The starting design is a nanobody modelled against a DUF721 domain-containing protein, using all three of its binding loops (CDR1, CDR2 and CDR3) and part of its framework. All structures and outcomes here come from prediction, with no assay behind them.

Target sequence: MKNIREILSSRRVFGGIKIENLMILDCVWKKEMKDFSSYCDVHSIEGRILFVKVASSVIRNEMYIKKDEIIKRINKHFNYNFIKDIKFI

Starting nanobody: EVQLVESGGGLVQAGESLRLSCAASGSTFDILLMGWYRQPPGKQREGVAAINSNGLILYAESVKGRFAISKANAKNTVYLQMNSLRPEDTAVYYCKVYLRSDDYWGQGTQVTVSS

Co-folded model of the target and the binder:
Amino acid sequence: MKNIREILSSRRVFGGIKIENLMILDCVWKKEMKDFSSYCDVHSIEGRILFVKVASSVIRNEMYIKKDEIIKRINKHFNYNFIKDIKFI
Amino acid sequence: EVQLVESGGGLVQAGESLRLSCAASGSTFDILLMGWYRQPPGKQREGVAAINSNGLILYAESVKGRFAISKANAKNTVYLQMNSLRPEDTAVYYCKVYLRSDDYWGQGTQVTVSS
Repeated sequence: MKNIREILSSRRVFGGIKIENLMILDCVWKKEMKDFSSYCDVHSIEGRILFVKVASSVIRNEMYIKKDEIIKRINKHFNYNFIKDIKFI
Repeated sequence: EVQLVESGGGLVQAGESLRLSCAASGSTFDILLMGWYRQPPGKQREGVAAINSNGLILYAESVKGRFAISKANAKNTVYLQMNSLRPEDTAVYYCKVYLRSDDYWGQGTQVTVSS
């Protein structure tokens, strides 16, 4: 018989994403993107696409160039490909 | 314990907009995520949009670009702005809050979109 934690964990999902992974993502973003934190914030996630608000066009372009590196750094914390893409808004 | 008060539902024509609100009161210190589900007639309840304590937003793919969730930080209140409404958006809309170990549902508010 499944324990209560397993049952509750499987039911605490929104949009195919576990609620706990959303909290982990917040921490991971702050850690990995500390140097950019005054210029950008995670805004939303839809499916496996992360939407990031960026206040500076210069910073937006730099992050766009580094997008694949940023995705790899975030996903490393989850041990699988949690985020497939980042879109800057 | 958390109490939820929903408002803003109603009858509108396709293409119009509505704004739902959900105010949480009581032991709101531990709220991790607040959001909206909807239950269309004869269908299962489905997630629509949610926002966590740090402002991270989730959207269901079906409402992308048409719905916007926001929160009033000082009031533990979330809003769902629903634009370009379609008849298929007709549903009972439920507010839900997630705490560390418990979840709470609002009573539901009816949204009806006529063609």

Residues are numbered sequentially along each chain, without an antibody numbering scheme. In CDR2, Ile57 forms backbone hydrogen bonds with target strand residues His43 and Ile45, while Asn52 and Asn54 hydrogen-bond to Asp26 on a target helix. The binder's Leu33, Tyr37, Ala50, Leu58 and Tyr98 cover a hydrophobic patch formed by target Phe14, Ile19 and Leu22. Salt bridges join binder Lys64 to target Glu46 and binder Asp103 to target Arg12. Each candidate is made from the best design so far, the incumbent, and compared with it.

The first candidate carries Leu56Trp in CDR2, where the leucine rests on target Ser44. The swap is predicted to stabilize the complex and is kept. Tryptophan reaches target Leu22, Leu25, Asp26, Trp29, Val42 and Ile45. Its broad ring probably fills a largely hydrophobic space between helix and strand, outweighing the loss of binder Asn52's hydrogen bond.

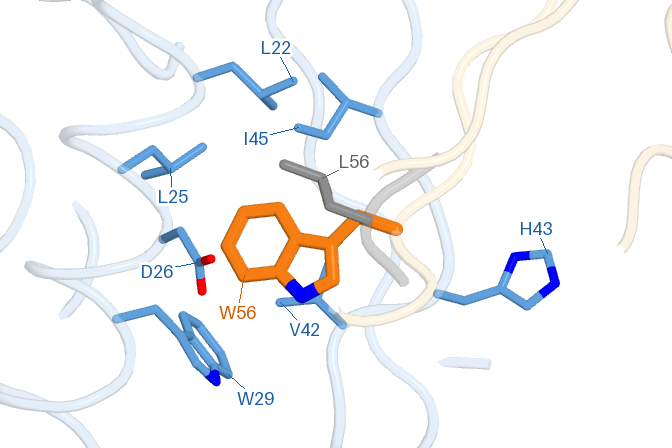
Leu56Trp, with the old side chain gray, the new one orange, and target residues including Leu25, Trp29 and Val42 blue. Only one of the repeated predictions is pictured each time, with dashes for its possible hydrogen bonds; the description keeps to bonds found in a majority of the models.

Next comes Tyr98Phe in CDR3. The tyrosine lies against target Ile19 and hydrogen-bonds to the backbone of target Val13. Predicted binding is essentially unchanged, so the incumbent stays. Phenylalanine loses the bond but touches target Arg12 as well as Ile19, suggesting that the hydroxyl is dispensable.

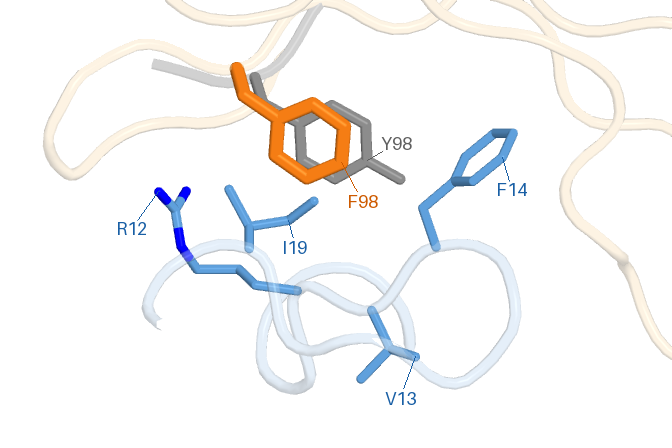
Tyr98Phe beside target Arg12, Val13, Phe14 and Ile19.

Asn54Tyr replaces a CDR2 residue that hydrogen-bonds to target Asp26. Predicted binding is sharply reduced, and the swap is dropped. The nanobody can no longer be placed reliably, so there are no new contacts to interpret. The ring may be too bulky for this part of the loop.

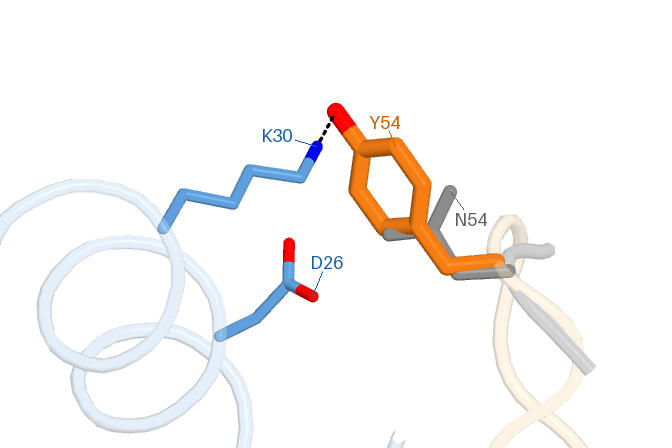
Asn54Tyr with target Asp26 and Lys30.

Two CDR3 swaps arrive together, Tyr98Asp and Ser101Arg. Tyr98 contacts target Val13 and Ile19, while Ser101 only grazes target Arg12. Predicted binding is improved, and both are carried forward. Asp98 stays against Ile19 and forms a salt bridge with Arg12, as binder Asp103 gives up its own. Arg101 merely brushes target Arg5 and Arg12. The new charge pair is a plausible explanation, but neither swap is tested alone.

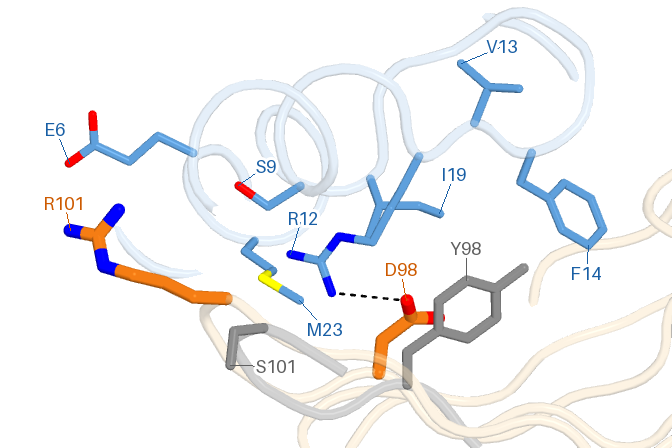
Tyr98Asp and Ser101Arg amid target residues including Glu6, Arg12 and Ile19.

Another candidate combines Leu58Tyr in CDR2 with Lys96Arg in CDR3. Leu58 sits on target Phe14 and Leu22, and Lys96 scarcely reaches target Arg12. The pair is predicted to destabilize the complex greatly and is discarded. The nanobody shifts: Tyr58 meets target Ile24, Cys27, Val28 and His77, while Arg96 bonds to target Asn21 near the like charge of Lys18. The original arrangement may have no room for one or both larger side chains.

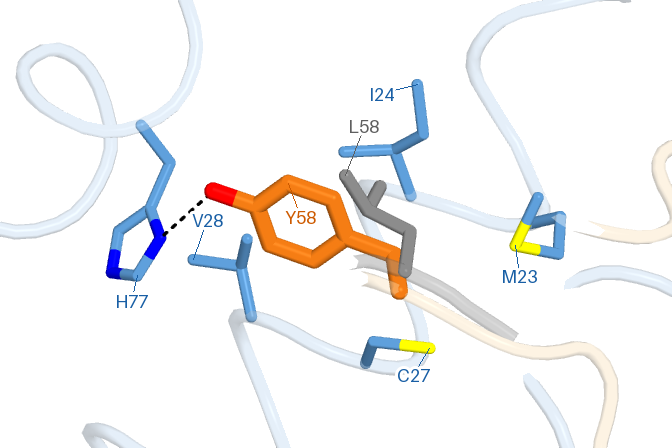
Leu58Tyr in superimposed designs, with target Ile24, Cys27, Val28 and His77.

Asn54Glu and Leu99Ile alter, respectively, a hydrogen-bond partner of target Asp26 and a CDR3 residue whose backbone bonds to target Arg12. Predicted binding falls steeply, and neither is kept. In a different binding orientation, Glu54 lies against target Cys27 and Lys30, and Ile99 has no consistent partner. Repulsion from Asp26 could contribute, as could branching close to the backbone at position 99.

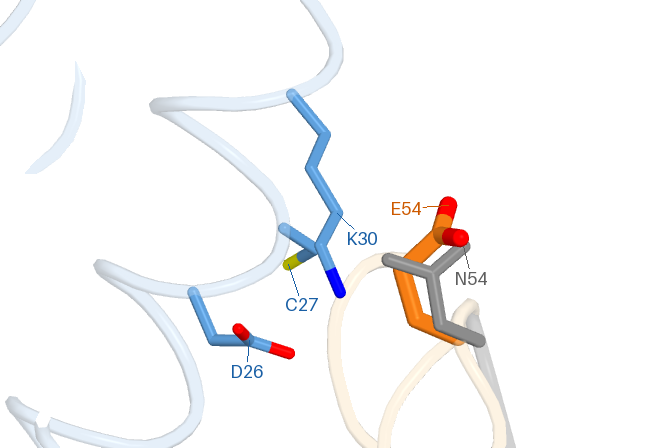
Asn54Glu in superimposed designs, with target Asp26, Cys27 and Lys30.

Arg100Glu reverses the charge of another CDR3 residue whose backbone bonds to target Arg12. It is predicted to destabilize the complex severely, so arginine stays. No dependable arrangement emerges to explain why, although an extra acid among binder Asp98, Asp102 and Asp103 might disturb the loop.

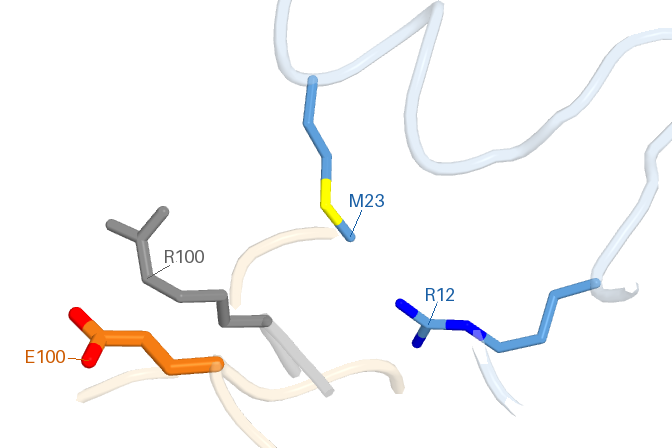
Arg100Glu overlaid on the incumbent, with target Arg12 and Met23.

In CDR1, Leu32Ile reshapes a side chain that touches target Met23. Predicted binding is about the same, and leucine remains. Isoleucine makes the same contact, so the two isomers appear interchangeable in this setting.

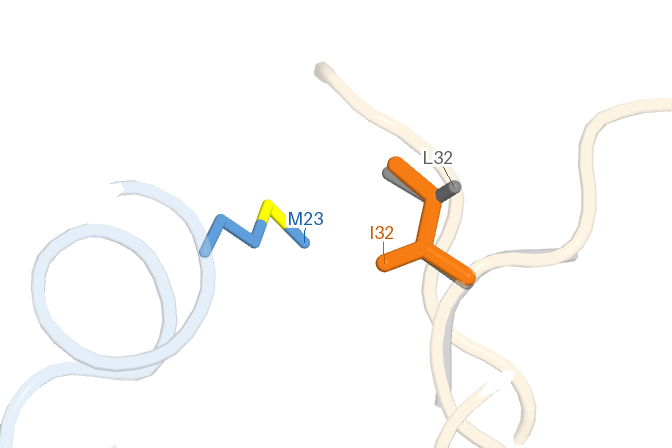
Leu32Ile next to target Met23.

Asn54Gly removes the side chain that hydrogen-bonds to target Asp26. Predicted binding is greatly reduced, and the incumbent stands. Glycine makes no lasting contact, and target Ile45 touches binder Leu58 instead of Trp56. With Asn52 already contributing little, the loop probably loses its main hold on Asp26.

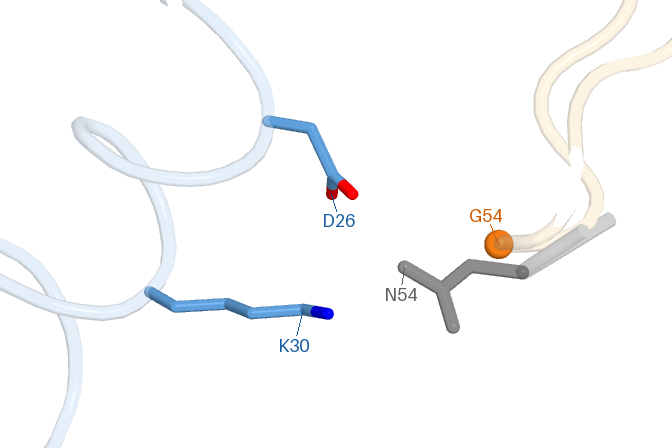
Asn54Gly near target Asp26 and Lys30.

Asn52Ser and Ile57Met both fall in CDR2. Asn52 hardly touches target Asp26, while Ile57 pairs its backbone with target His43 and Ile45. The combination is predicted to stabilize the complex and becomes the incumbent. Met57 preserves the pairing and adds packing against target His43 and Ser44. Ser52 hydrogen-bonds to Asp26, as do the backbones of binder Ser53 and Asn54, replacing Asn54's earlier side-chain bond. The smaller serine may let the loop close around the carboxylate, though the two swaps' contributions cannot be separated.

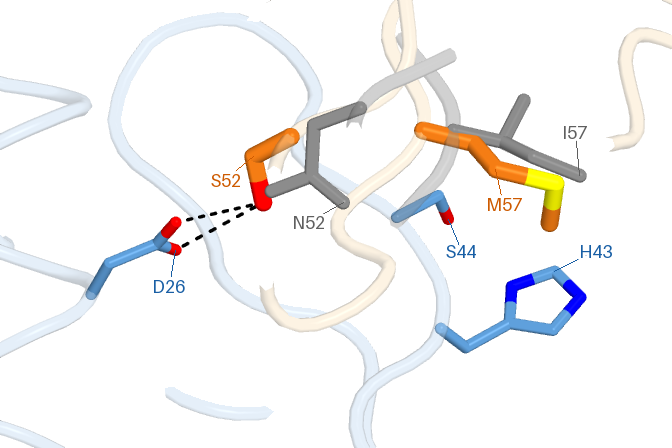
Asn52Ser and Ile57Met with target Asp26, His43 and Ser44.

Asn54Asp turns an amide into an acid at a residue that now both bonds to and rests against target Asp26. Predicted binding drops sharply, and the swap is rejected. The complex has no trustworthy modelled geometry. Since the two side chains are similar in size, repulsion between neighbouring carboxylates is a likely cause.

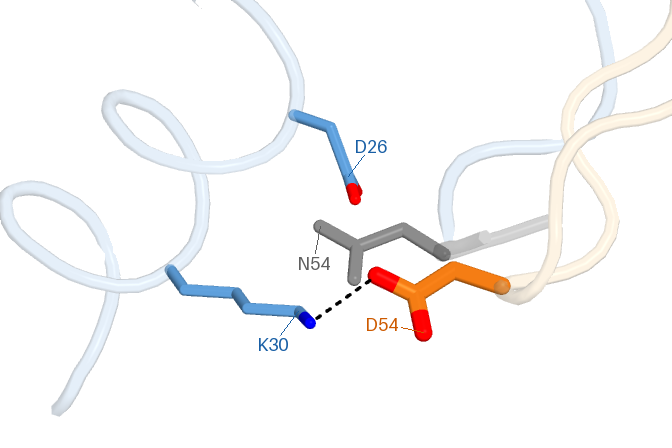
Asn54Asp alongside target Asp26 and Lys30.

Leu32Ile is tried on the current incumbent, where the leucine still touches target Met23. Predicted binding is improved, and isoleucine is adopted. It now reaches target Ile19 as well, while binder Leu33 releases that residue and binder Arg100 gains contact with Met23. The intervening CDR2 swaps may have seated the nanobody differently, giving value to a previously neutral change.

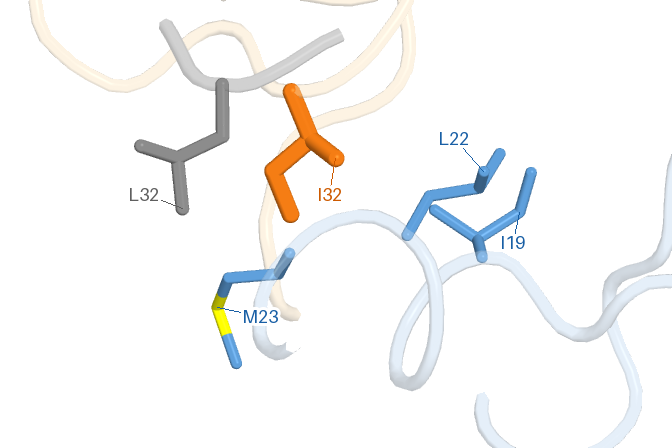
Leu32Ile with target Ile19, Leu22 and Met23.

Arg100Glu also returns, with the arginine now lying against target Met23 besides bonding to target Arg12. The swap is predicted to destabilize the complex strongly and is set aside. Glutamate retains the backbone bond but loses Met23, and binder Ser52 loses its bond to target Asp26. Arginine's length or charge may help position more than its own loop.

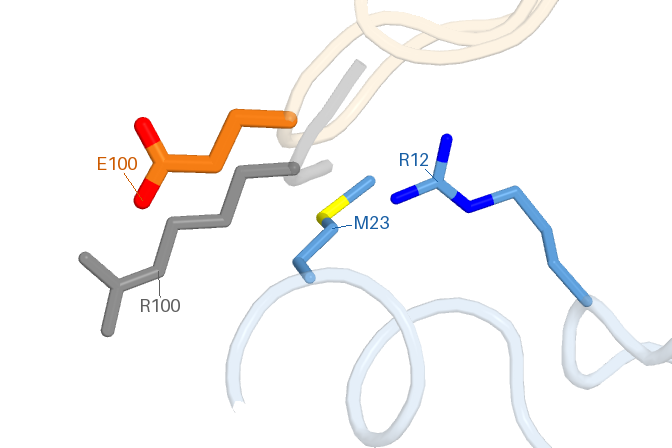
Arg100Glu beside target Arg12 and Met23.

Trp56Leu restores the starting residue where tryptophan now contacts target Leu25, Trp29, Val42, Ser44, Ile45, Leu50 and Val52. Predicted binding is much reduced, so tryptophan stays. Leucine fails to reach the target's Trp29, Leu50 and Val52, supporting the idea that this pocket needs bulk as well as hydrophobicity.

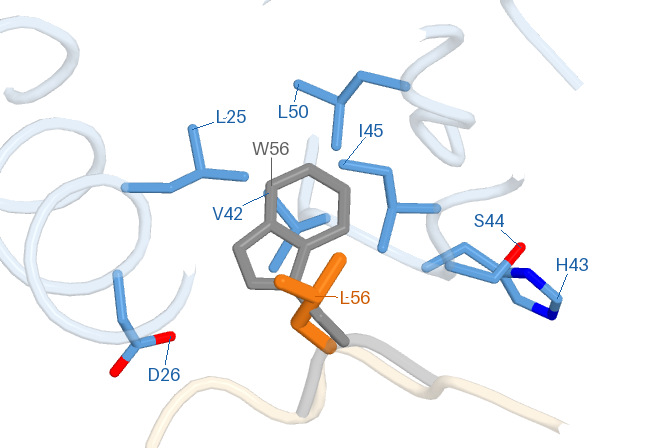
Trp56Leu among target residues including Leu25, Val42, Ile45 and Leu50.

Met57Ile is paired with Leu99Val. Met57 runs along the target strand from His43 to Ile45, and Leu99's backbone bonds to target Arg12. Together they are predicted to destabilize the complex greatly, and both are dropped. Ile57 keeps the strand pairing but loses its packing against His43, while Val99 makes no persistent contact. Both new side chains branch near the backbone, which may constrain their loops, but either could be responsible.

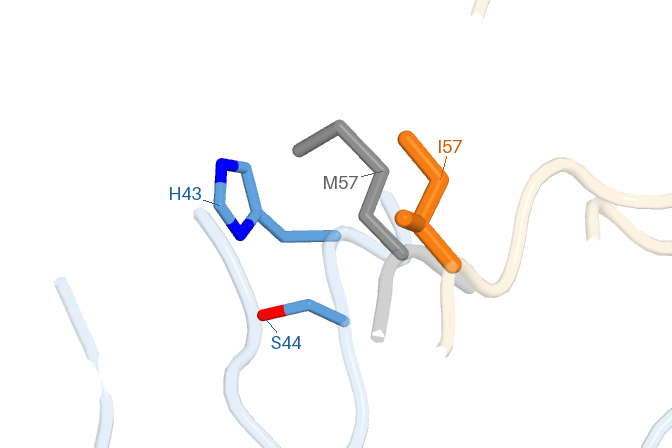
Met57Ile with target His43 and Ser44.

Ile32Leu and Ser52Arg change a residue touching target Ile19 and Met23 and another bonded to target Asp26. Predicted binding is severely reduced, leaving the incumbent in place. No reliable placement is found. Although arginine could in principle pair with Asp26, it may crowd the loop, and reverting position 32 may add to the cost.

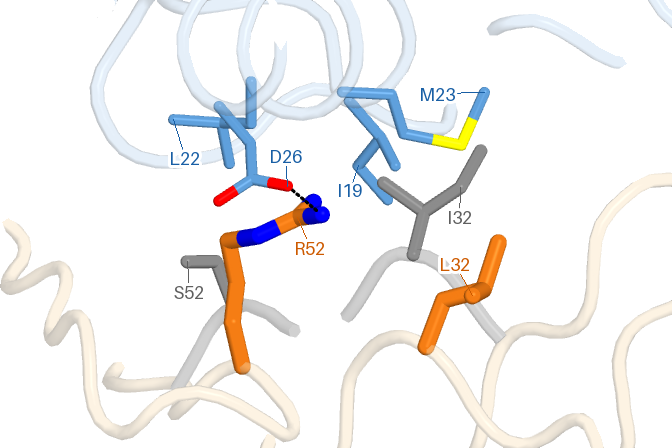
Ile32Leu and Ser52Arg with target Ile19, Leu22, Met23 and Asp26.

Within CDR1, Ile32Leu is then combined with Leu33Asn. Ile32 covers target Ile19 and Met23, and Leu33 covers target Leu22. A large predicted destabilization rules out the pair. The nanobody shifts, leaving Leu32 on Met23 and Asn33 on Ile19, and binder residues 99 and 100 lose their backbone bonds to target Arg12. A polar amide probably suits this hydrophobic surface poorly, though its effect is not isolated.

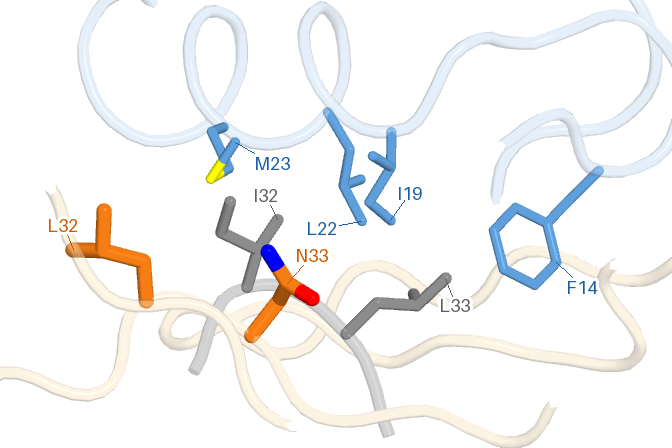
Ile32Leu and Leu33Asn near target Phe14, Ile19, Leu22 and Met23.

Ala50Ile enlarges a CDR2 residue resting on target Phe14, while Leu99Gln alters a backbone partner of target Arg12. Predicted binding is reduced, and neither is retained. Ile50 still touches Phe14, but binder Tyr37 no longer does, and Gln99 loses the Arg12 bond and only skims target Met23. Crowding around Phe14, a loosened CDR3, or both could account for this.

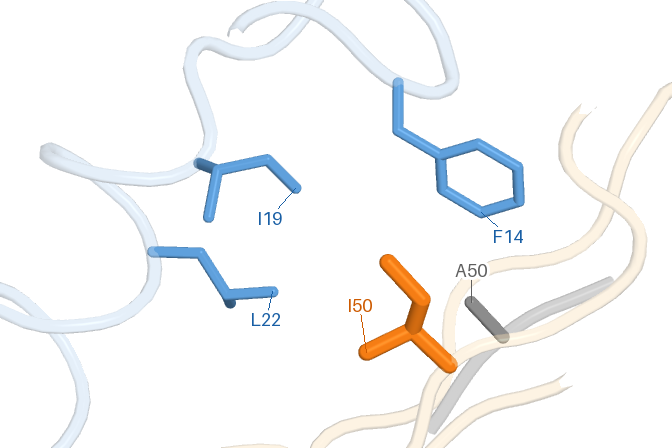
Ala50Ile beside target Phe14, Ile19 and Leu22.

Asn54Gly is combined with Arg101Ser. Asn54 touches target Asp26 and Lys30 and bonds to Asp26 through its backbone, while Arg101 now forms a salt bridge with target Glu6. The pair is predicted to stabilize the complex and is kept. Gly54 preserves the backbone bond, and Ser101 trades the salt bridge for a backbone bond to target Ser9. Glycine is probably tolerated now because Ser52 and the loop backbone hold Asp26 without the asparagine side chain. Which swap supplies the gain is unresolved.

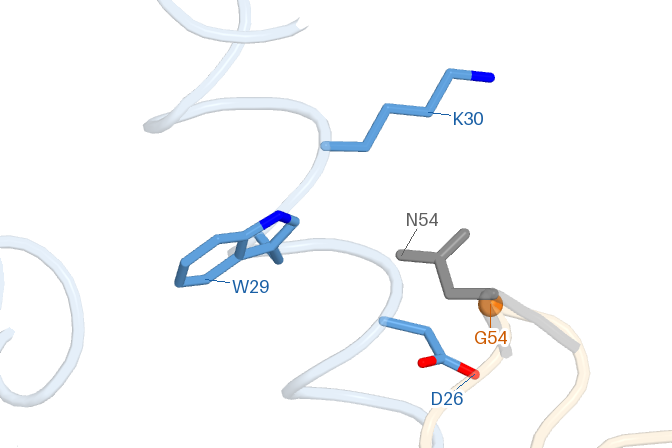
Asn54Gly with target Asp26, Trp29 and Lys30.

This candidate is the best overall, with a confidently modelled interface and predicted binding far better than at the start. It carries Leu32Ile, Asn52Ser, Asn54Gly, Leu56Trp, Ile57Met and Tyr98Asp, while position 101 has returned to serine.

Final nanobody: EVQLVESGGGLVQAGESLRLSCAASGSTFDIILMGWYRQPPGKQREGVAAISSGGWMLYAESVKGRFAISKANAKNTVYLQMNSLRPEDTAVYYCKVDLRSDDYWGQGTQVTVSS

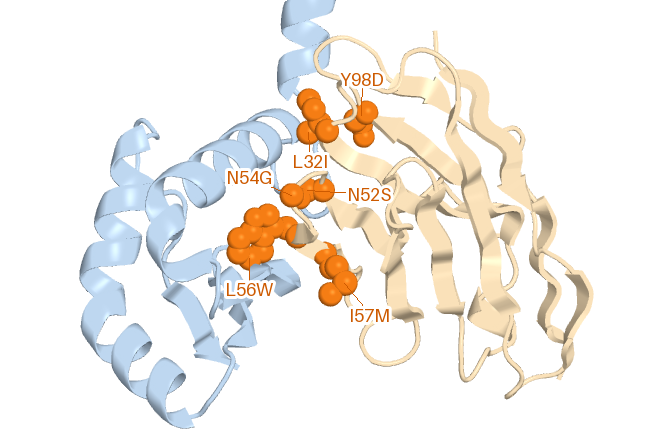
The whole final complex, with the target pale blue, the binder pale orange, and side chains that differ from the start as orange spheres.

Against this target, the predictions favor a binder anchored through CDR2. They favor a large aromatic, tryptophan, at position 56 between the target's helix and strands, and backbone pairing at 57, where methionine adds packing. Target Asp26 is best met by a compact, uncharged loop, with serine at 52 and backbone bonds from 53 and 54. Glycine at 54 appears suitable only once that network exists.

On the target's hydrophobic patch, the favored design places Ile32, Leu33, Tyr37, a small Ala50 and Leu58. Its CDR3 holds target Arg12 through an acid at 98 and the backbones of Leu99, Arg100 and Asp102, while binder Asp102 and Lys64 form salt bridges with target Arg5 and Glu46, respectively.

The predictions disfavor an acid or a bulky ring at 54, glutamate at 100, and shrinking 56 to leucine. Arginine at 52 or 96, asparagine at 33, tyrosine at 58, isoleucine at 50 and replacements of Leu99 also look unfavorable, though each is seen only alongside another swap.